Mutations in an antibody Fv directed at an EexN family lipoprotein

The binder, an antibody Fv, covers a surface of an Enterobacterales EexN family lipoprotein formed mainly by a helix near the C-terminus and a neighbouring loop. The helix presents hydrophobic side chains among several lysines, while the loop offers a phenylalanine, polar side chains and backbone groups able to form hydrogen bonds.

Target sequence: MTLNTRAVVSPLLILSLLALGGCEEKKTEQWYMAHHDELIQDYADCLQTQTFSSERCIPVVNAAKRSKHEPDVAAGIKHVKMEYLQRKTQPENPTS

Starting design: VH: QVQLQESGPGLVKPSQTLSLTCSFSGFTEKSDLIRYGWIRQPSGKGLEWLAYISWNDDKDYNPSLKSRLTISKDTSKNQVSLKITSVTAADTAVYFCARAFLGFIFYWGQGTLVTVSS VL: DIQMTQSTSSLSASVGDRVTITCRASQRIDDDLAWYQQKPGKAVKLLIYYASILYSGVPSRFSGSGSGTDYTLTISSLQQEDFATYFCQQASRDPTTFGQGTKLEIK

The predicted pose of the binder on its target:
């Protein structure tokens, strides 16, 4: 319970920095390797926007590659890739 | 409707550079997720991946061959090209153009035989 | 690199047989696997991607299964046109690699 008090930066200082408009901390490759739900969600976003080479998506893609041995990442990434591929490779209509 | 078609020299002498071109048509999608590339099948052997190039010019090479390979594209001509330097008899193969999507090859060319012989 | 091993290089079978072709990866690839059919004088065709998803236009007698490192392609009732060489491919890690192939021959 008290372990979090040692990591506490002053609440006022943190709120001031966040109030400057989104100190969205850069989500690093290593951060995504520790946050699998966010990894899978942002991977799906990167698929939908087709932006795998963008600065935002490079850490997502790299983390997915390195975390593929973990069952939850494997299943989640497979699901979003499968859905995207089936939609893109369906032979219908009426866009051909 | 959609097509990949290889063009190559047929015969190349050892130590020369092998140049291959793939023309593609009927594909309209532009995406980082689409890769054009080259797969070869040496005589009596399995398939070997050589290189991919994406729409945004991101390039990947087979590490065992990387020092001899150059992949490029000309989007105005709908072409992807591969050069292999310093060829030997081991480079004799059927060369396939490939269009991959998320790592799986959905479209292959017919293949073009290249023989490296003195 | 991930090595893909097809332990059987050649397999003899008759029309109507159930045929199973196996493929093993040297490490987990978690369904990032495809099966291809190659016939002499013809273009290579995709059969199965993501280990079990049948590509459009491929006959339903083809199916894929497996997980982790061990994968199979099954032809439930072999037809004359199915005599070919079959390759697996992993798409999990660069460089993408292929099995050595299994040639399916008429008995």
């Amino acid at each position: 319970m008290t372990l979090n008090t040692r990591a506490v930066v002053s609440p006022l200082l943190i709120l001031s920095l966040l109030a400057l408009g989104g100190c969205e901390e850069k989500k690093t490759e290593q951060w995504y390797m520790a946050h699998h739900d966010e990894l899978i969600q942002d991977y799906a976003d990167c698929l939908q926007t087709q932006t795998f080479s963008s600065e935002r998506c490079i850490p997502v893609v790299n983390a997915a590659k390195r975390s593929k041995h973990e069952p939850d990442v494997a299943a989640g990434i497979k699901h979003v890739k499968m859905e995207y591929l089936q939609r893109k490779t369906q032979p219908e209509n009426p866009t051909s | 409707q959609v097509q990949l078609q290889e063009s190559g020299p047929g015969l190349v002498k050892p130590s020369q550079t092998l140049s291959l071109t793939c023309s593609f048509s009927g594909f309209t999608e532009k995406s980082d997720l689409i890769r054009y590339g080259w797969i070869r099948q040496p005589s009596g052997k399995g398939l070997e991946w050589l290189a991919y190039i994406s729409w945004n010019d991101d390039k990947d090479y087979n590490p065992s061959l990387k020092s001899r390979l150059t992949i490029s594209k000309d989007t105005s001509k709908n072409q992807v090209s591969l050069k292999i330097t310093s060829v030997t008899a081991a480079d004799t193969a059927v060369y396939f153009c490939a269009r991959a999507f998320l790592g799986f090859i959905f479209y292959w060319g017919q293949g073009t035989l290249v023989t490296v012989s003195s | 690199d991930i090595q893909m091993t097809q332990s059987t290089s050649s397999l003899s079978a008759s029309v109507g047989d159930r045929v199973t072709i196996t493929c093993r990866a040297s490490q987990r690839i978690d369904d990032d696997l495809a099966w291809y059919q190659q016939k002499p004088g013809k273009a290579v065709k995709l059969l199965i991607y993501y280990a079990s998803i049948l590509y459009s236009g491929v006959p339903s007698r083809f199916s894929g299964s497996g997980s982790g490192t061990d994968y199979t392609l099954t032809i439930s009732s072999l037809q004359q046109e199915d005599f070919a060489t079959y390759f697996c491919q992993q798409a999990s890690r660069d460089p993408t690699t292929f099995g050595q192939g299994t040639k399916l021959e008429i008995k």

Residues are numbered sequentially along each chain. All structures and binding effects are computed rather than measured, and may be mistaken.

In the starting design, CDR-H1 meets the target loop at Q50, F52 and S53. CDR-H3 and CDR-L2 gather around target L85 on the helix, and aspartates in CDR-L1 pair with target lysines. Each trial is compared with the baseline, meaning the best design up to that point.

Trial 1. For the heavy-chain D32E variant, binding probably stays about the same. In CDR-H1, the aspartate rests against target F52 and S53 and hydrogen-bonds to their backbone and to the S53 side chain. The longer glutamate, in a shifted pose, gives up the backbone bonds but keeps the F52 contact and the bond to S53, which appears to be enough. The baseline is unchanged.

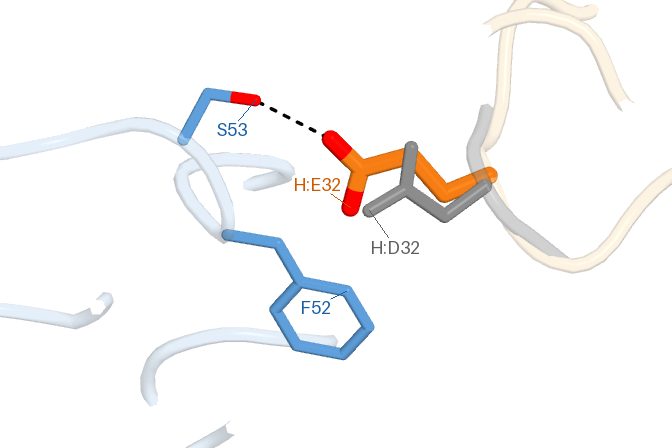
Heavy-chain D32E near target F52 and S53, with the old binder laid onto the new pose, the old side chain gray, the new one orange and target residues blue. Only one of the repeated predictions is pictured each time, with dashes for its possible hydrogen bonds; only those that persist from model to model count as bonds in the text.

Trial 2. With light-chain S92G in place, predicted binding is about the same as for the baseline. This CDR-L3 serine only grazes target K68, whereas glycine forms a hydrogen bond to it through its backbone. The added bond brings no evident benefit, and the serine stays.

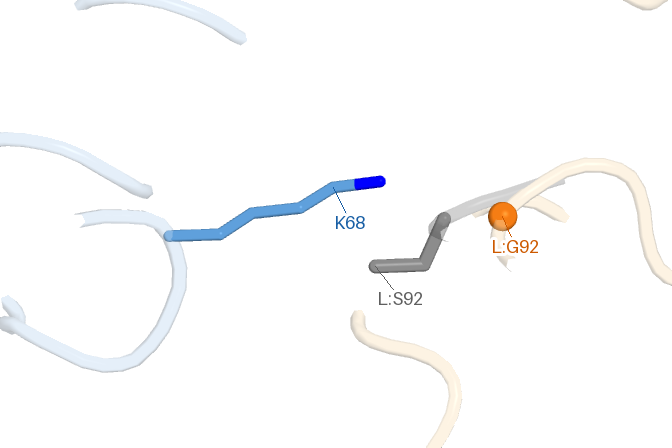
Light-chain S92G beside target K68.

Trial 3. Light-chain R93S is predicted to stabilize binding. Neither arginine nor serine makes a steady target contact from this CDR-L3 position, so the contacts do not explain the gain. Removing a positive charge may ease the approach to a lysine-rich surface. The mutation enters the baseline.

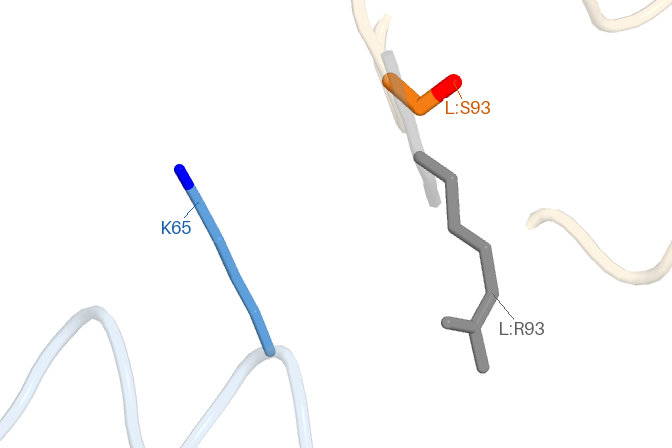
Light-chain R93S, shown with target K65.

Trial 4. Heavy-chain F101E + light-chain R28N probably gives a far better binder. The CDR-H3 phenylalanine lies against target Y84, L85 and K88; glutamate keeps these contacts and adds a hydrogen bond to Y84 and a salt bridge with K88. In CDR-L1, the arginine bonds to the backbone of target K68 and touches target H69, while asparagine has no steady partner.

The pose shifts, and heavy-chain L33, L102 and F104 gain packing against target L47, K81 and L85, respectively, as light-chain D32 loses its salt bridge with K81. The glutamate's polar bonds plausibly contribute, although this trial cannot separate the two mutations. Both are carried forward.

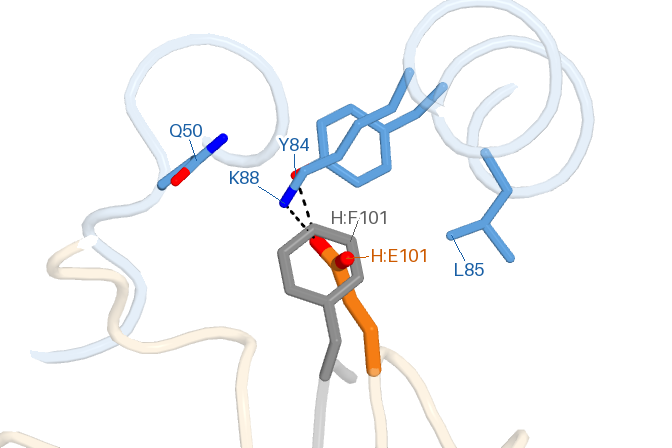
Heavy-chain F101E among target Q50, Y84, L85 and K88.

Trial 5. The complex bearing heavy-chain D32E, now on the updated baseline, is likely about as tight as before. Glutamate preserves the aspartate's hydrogen bonds to target Q50, F52 and S53 and its contact with T51, losing only the packing against F52 and S53. Either carboxylate seems able to satisfy this loop. Aspartate is retained.

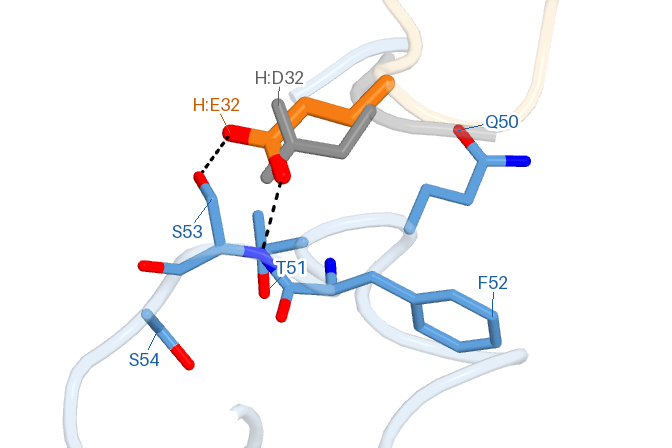
Heavy-chain D32E beside target residues Q50 to S54.

Trial 6. Under heavy-chain D32K + light-chain Y49F, binding is expected to be worse. The lysine contacts only target Q50, abandoning T51, F52 and S53. The light-chain framework phenylalanine keeps the tyrosine's contact with target L85 and also reaches K88 and T89. The pose shifts, and heavy-chain L33 parts from target L47. Lysine's side chain cannot accept hydrogen bonds as a carboxylate does, a plausible cause that the pair does not isolate. Neither mutation is kept.

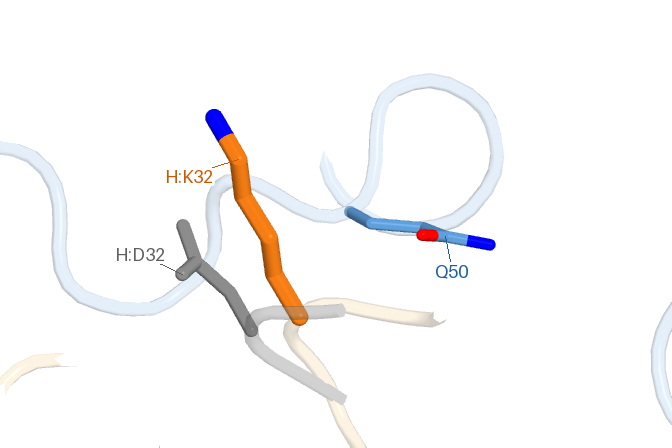
Heavy-chain D32K near target Q50, with the old binder laid onto the new pose.

Trial 7. For the heavy-chain L33M + light-chain Y49V variant, binding probably deteriorates sharply. Methionine touches the same target residues as the CDR-H1 leucine (L47, Q50, F52 and Y84), and valine still meets target L85. Nearby, however, heavy-chain S31 loses its hydrogen bond to target Q50, and heavy-chain D32 loses those to the backbone of target F52 and S53. The methionine may unsettle CDR-H1, or the small valine may cover L85 less well. The baseline stands.

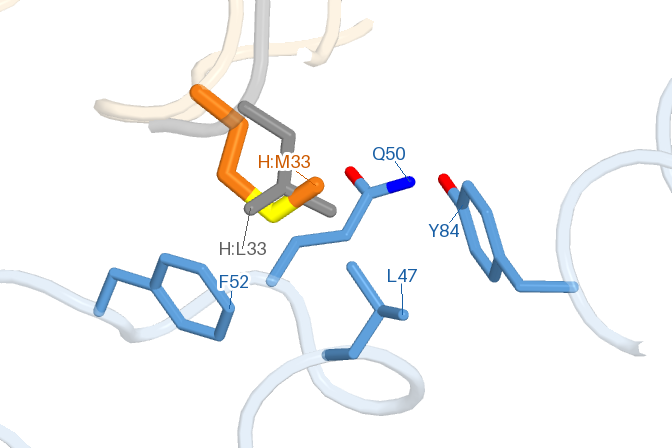
Heavy-chain L33M among target L47, Q50, F52 and Y84.

Trial 8. With heavy-chain K30H + D32Q in place, modelled binding is weaker than for the baseline. Position 30 only brushes target Q50 with either residue. Glutamine at 32 retains a hydrogen bond to target S53 but none of the aspartate's backbone bonds or packing, and light-chain D30 loses a salt bridge with target K78. A neutral amide may hold the loop less well than a carboxylate, though the histidine could also contribute. Both mutations are dropped.

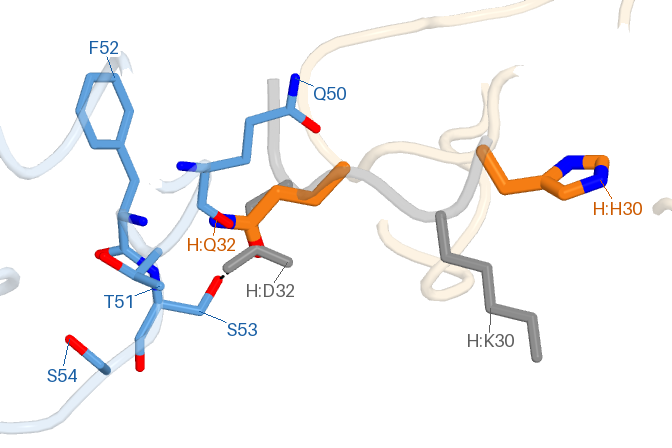
Heavy-chain K30H + D32Q beside target residues Q50 to S54.

Trial 9. Light-chain Y50K is predicted to be strongly destabilizing for binding. The CDR-L2 tyrosine spreads across target K78, K81, M82 and L85. Lysine packs against M82 alone and brings its positive charge close to K78. The pose shifts, and heavy-chain S31 and D32 lose hydrogen bonds to target Q50. Lost aromatic packing and charge repulsion probably outweigh the contacts gained elsewhere, and the tyrosine stays.

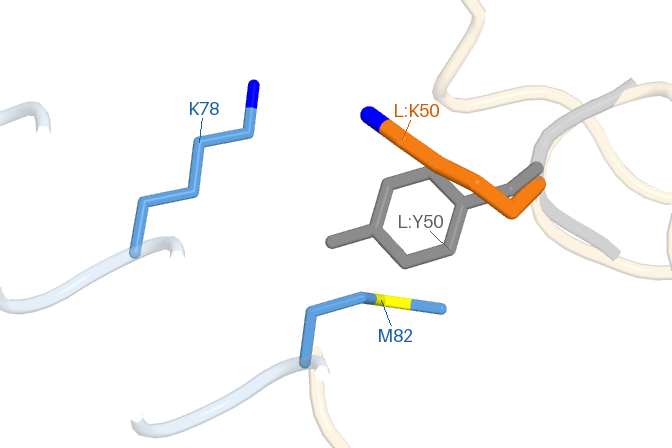
Light-chain Y50K near target K78 and M82, with the old binder laid onto the new pose.

Trial 10. Heavy-chain E29R + D32P probably makes a much poorer binder. The CDR-H1 glutamate hydrogen-bonds to target Q50 and forms a salt bridge with target K88; arginine instead bonds to target Y84 and lies against K88, whose charge it shares. Proline, which lacks both a carboxylate and a backbone NH, has only a marginal contact with Q50. Heavy-chain L33 and N56 also lose contacts. Either mutation could account for the decline, and neither is adopted.

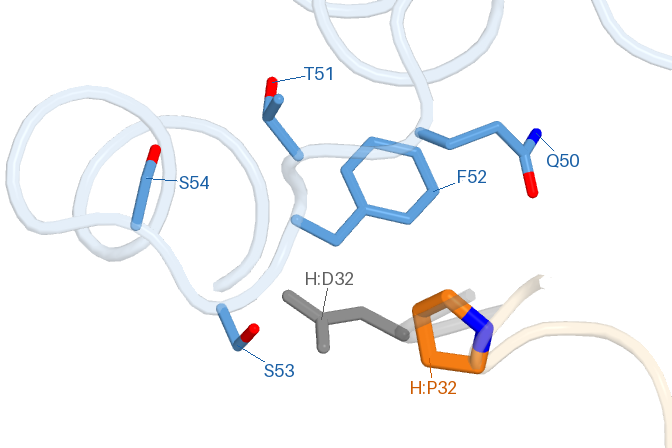
Heavy-chain D32P beside target residues Q50 to S54.

Trial 11. The complex bearing heavy-chain D32P + E101F is likely far looser than with the baseline. The pair removes both the aspartate that holds the target loop and the glutamate that bonds to target Y84 and K88. The variant cannot be placed reliably on the target, so its contacts are unknown, and the cost of losing these anchors is only inferred. The baseline is retained.

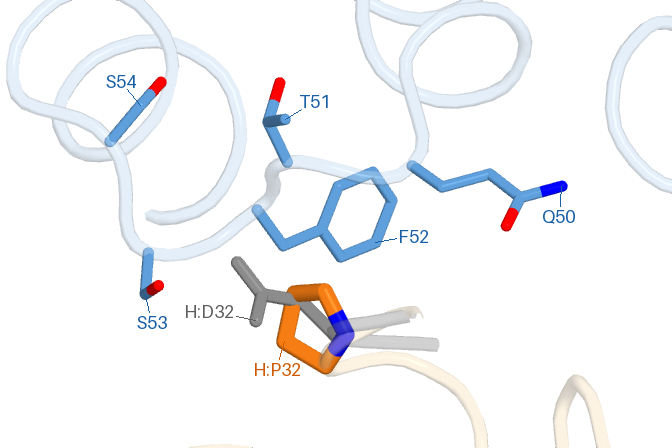
Heavy-chain D32P beside target residues Q50 to S54, with the variant laid onto the earlier design's pose.

Trial 12. Under heavy-chain L33H, predicted binding is worse. Histidine keeps the leucine's contacts with target L47, Q50, F52 and Y84 and adds a hydrogen bond to Y84. Yet the adjacent heavy-chain D32 loses its backbone bonds with target Q50 and F52, and heavy-chain R99 comes near the like-charged target K88. The polar ring may fit this largely hydrophobic site poorly and displace its neighbour. Leucine remains.

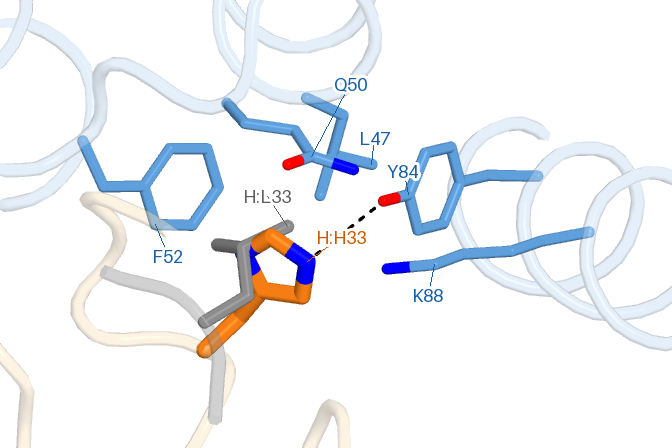
Heavy-chain L33H among target L47, Q50, F52, Y84 and K88.

Trial 13. For the heavy-chain E101W variant, binding probably deteriorates. Tryptophan still lies against target Y84, L85 and K88 but makes neither the hydrogen bond to Y84 nor the salt bridge with K88. Heavy-chain L102 also loses its contact with target K81. Added bulk apparently does not replace the polar bonds, and the glutamate is kept.

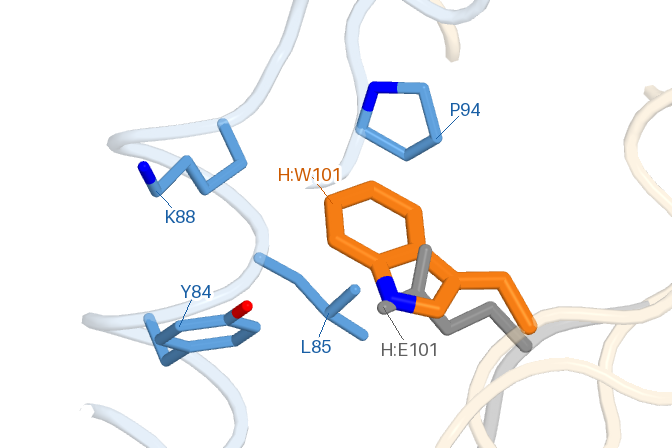
Heavy-chain E101W with target Y84, L85, K88 and P94.

Trial 14. With heavy-chain F104Y in place, computed binding is about level with the baseline. Either ring at this CDR-H3 position rests on target L85, and the added hydroxyl finds no target partner. Light-chain D30 loses its salt bridge with target K78 at no apparent cost. The mutation is not carried forward.

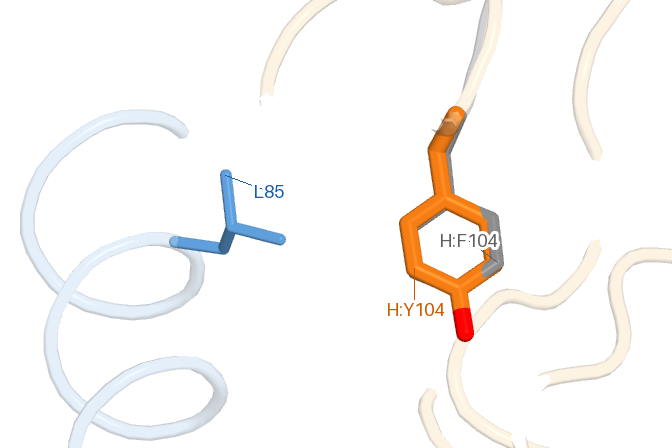
Heavy-chain F104Y beside target L85.

Trial 15. Heavy-chain S31N is predicted to stabilize binding. Both serine and asparagine at this CDR-H1 position touch target Q50 and hydrogen-bond to it. Heavy-chain D32 now also packs against Q50, while the salt bridge between light-chain D30 and target K78 is lost. The longer amide may fit the glutamine more closely, though such similar contacts explain the gain only in part. The mutation joins the baseline.

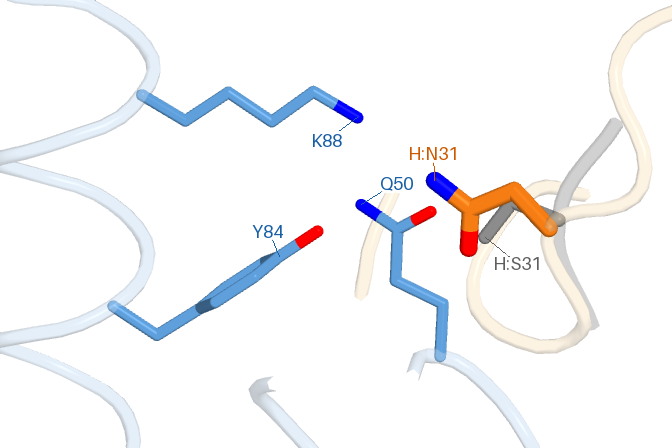
Heavy-chain S31N with target Q50, Y84 and K88.

Trial 16. Heavy-chain N31L probably yields a worse binder. Leucine is close to asparagine in size and still touches target Q50, but its side chain cannot hydrogen-bond. Heavy-chain D32 loses its backbone bond to Q50 as well, heavy-chain F104 leaves target L85, and the light-chain aspartates rearrange around target K78. The result suggests that Q50 is better served by a polar partner. Asparagine stays.

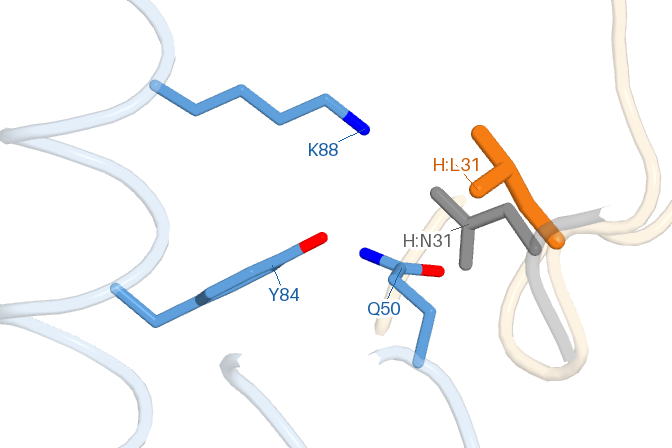
Heavy-chain N31L with target Q50, Y84 and K88.

Trial 17. The complex bearing heavy-chain E101F is likely much looser than with the baseline. Phenylalanine covers target Y84, L85 and K88 and extends to T89, but the hydrogen bond and salt bridge disappear, as does the contact of heavy-chain L102 with target K81. This single reversal isolates position 101 and supports the glutamate as a major source of the gain in trial 4. The baseline is unchanged.

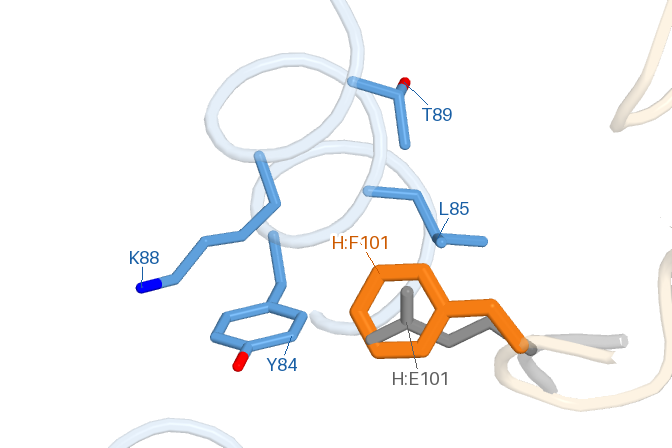
Heavy-chain E101F among target Y84, L85, K88 and T89.

The best design overall is that of trial 15, carrying heavy-chain S31N + F101E and light-chain R28N + R93S. It is predicted to bind far better than the starting design, and its interface is modelled with confidence.

Final design: VH: QVQLQESGPGLVKPSQTLSLTCSFSGFTEKNDLIRYGWIRQPSGKGLEWLAYISWNDDKDYNPSLKSRLTISKDTSKNQVSLKITSVTAADTAVYFCARAELGFIFYWGQGTLVTVSS VL: DIQMTQSTSSLSASVGDRVTITCRASQNIDDDLAWYQQKPGKAVKLLIYYASILYSGVPSRFSGSGSGTDYTLTISSLQQEDFATYFCQQASSDPTTFGQGTKLEIK

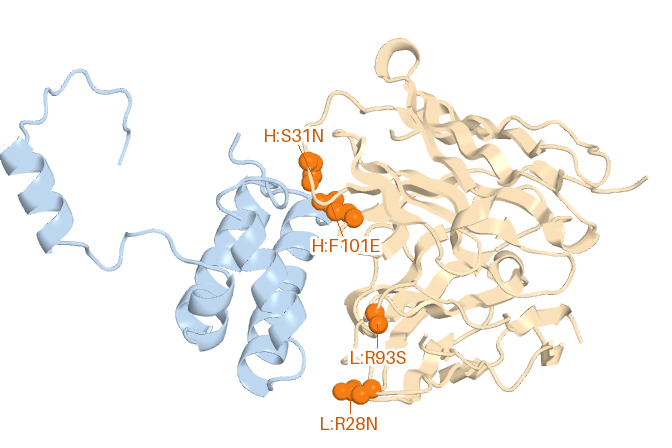
The final complex, with the target pale blue, the binder pale orange and side chains that differ from the start as orange spheres.

Along the target helix, the predictions favor hydrophobic packing bordered by acidic side chains. Heavy-chain 101 does best as glutamate, which bonds to target Y84 and K88 where phenylalanine and tryptophan only pack. Light-chain 50 favors tyrosine over lysine across target K78, K81, M82 and L85. Heavy-chain L102, F104 and F106 and light-chain Y49 complete the cover of L85, with tyrosine tolerated at heavy-chain 104. Heavy-chain E29 and light-chain D31 pair with target K88 and K78, respectively.

At the target loop, the predictions favor a hydrogen-bonding asparagine at heavy-chain 31, a carboxylate of either length at 32 and leucine at 33. The evidence against lysine, glutamine and proline at 32, and methionine at 33, comes only from paired mutations. More broadly, the predictions favor avoiding positive charge near the target's lysines, hydrophobic replacements for the polar partners of target Q50 and K88, and mutations that keep their own contacts while loosening the hold of heavy-chain D32 on the target backbone.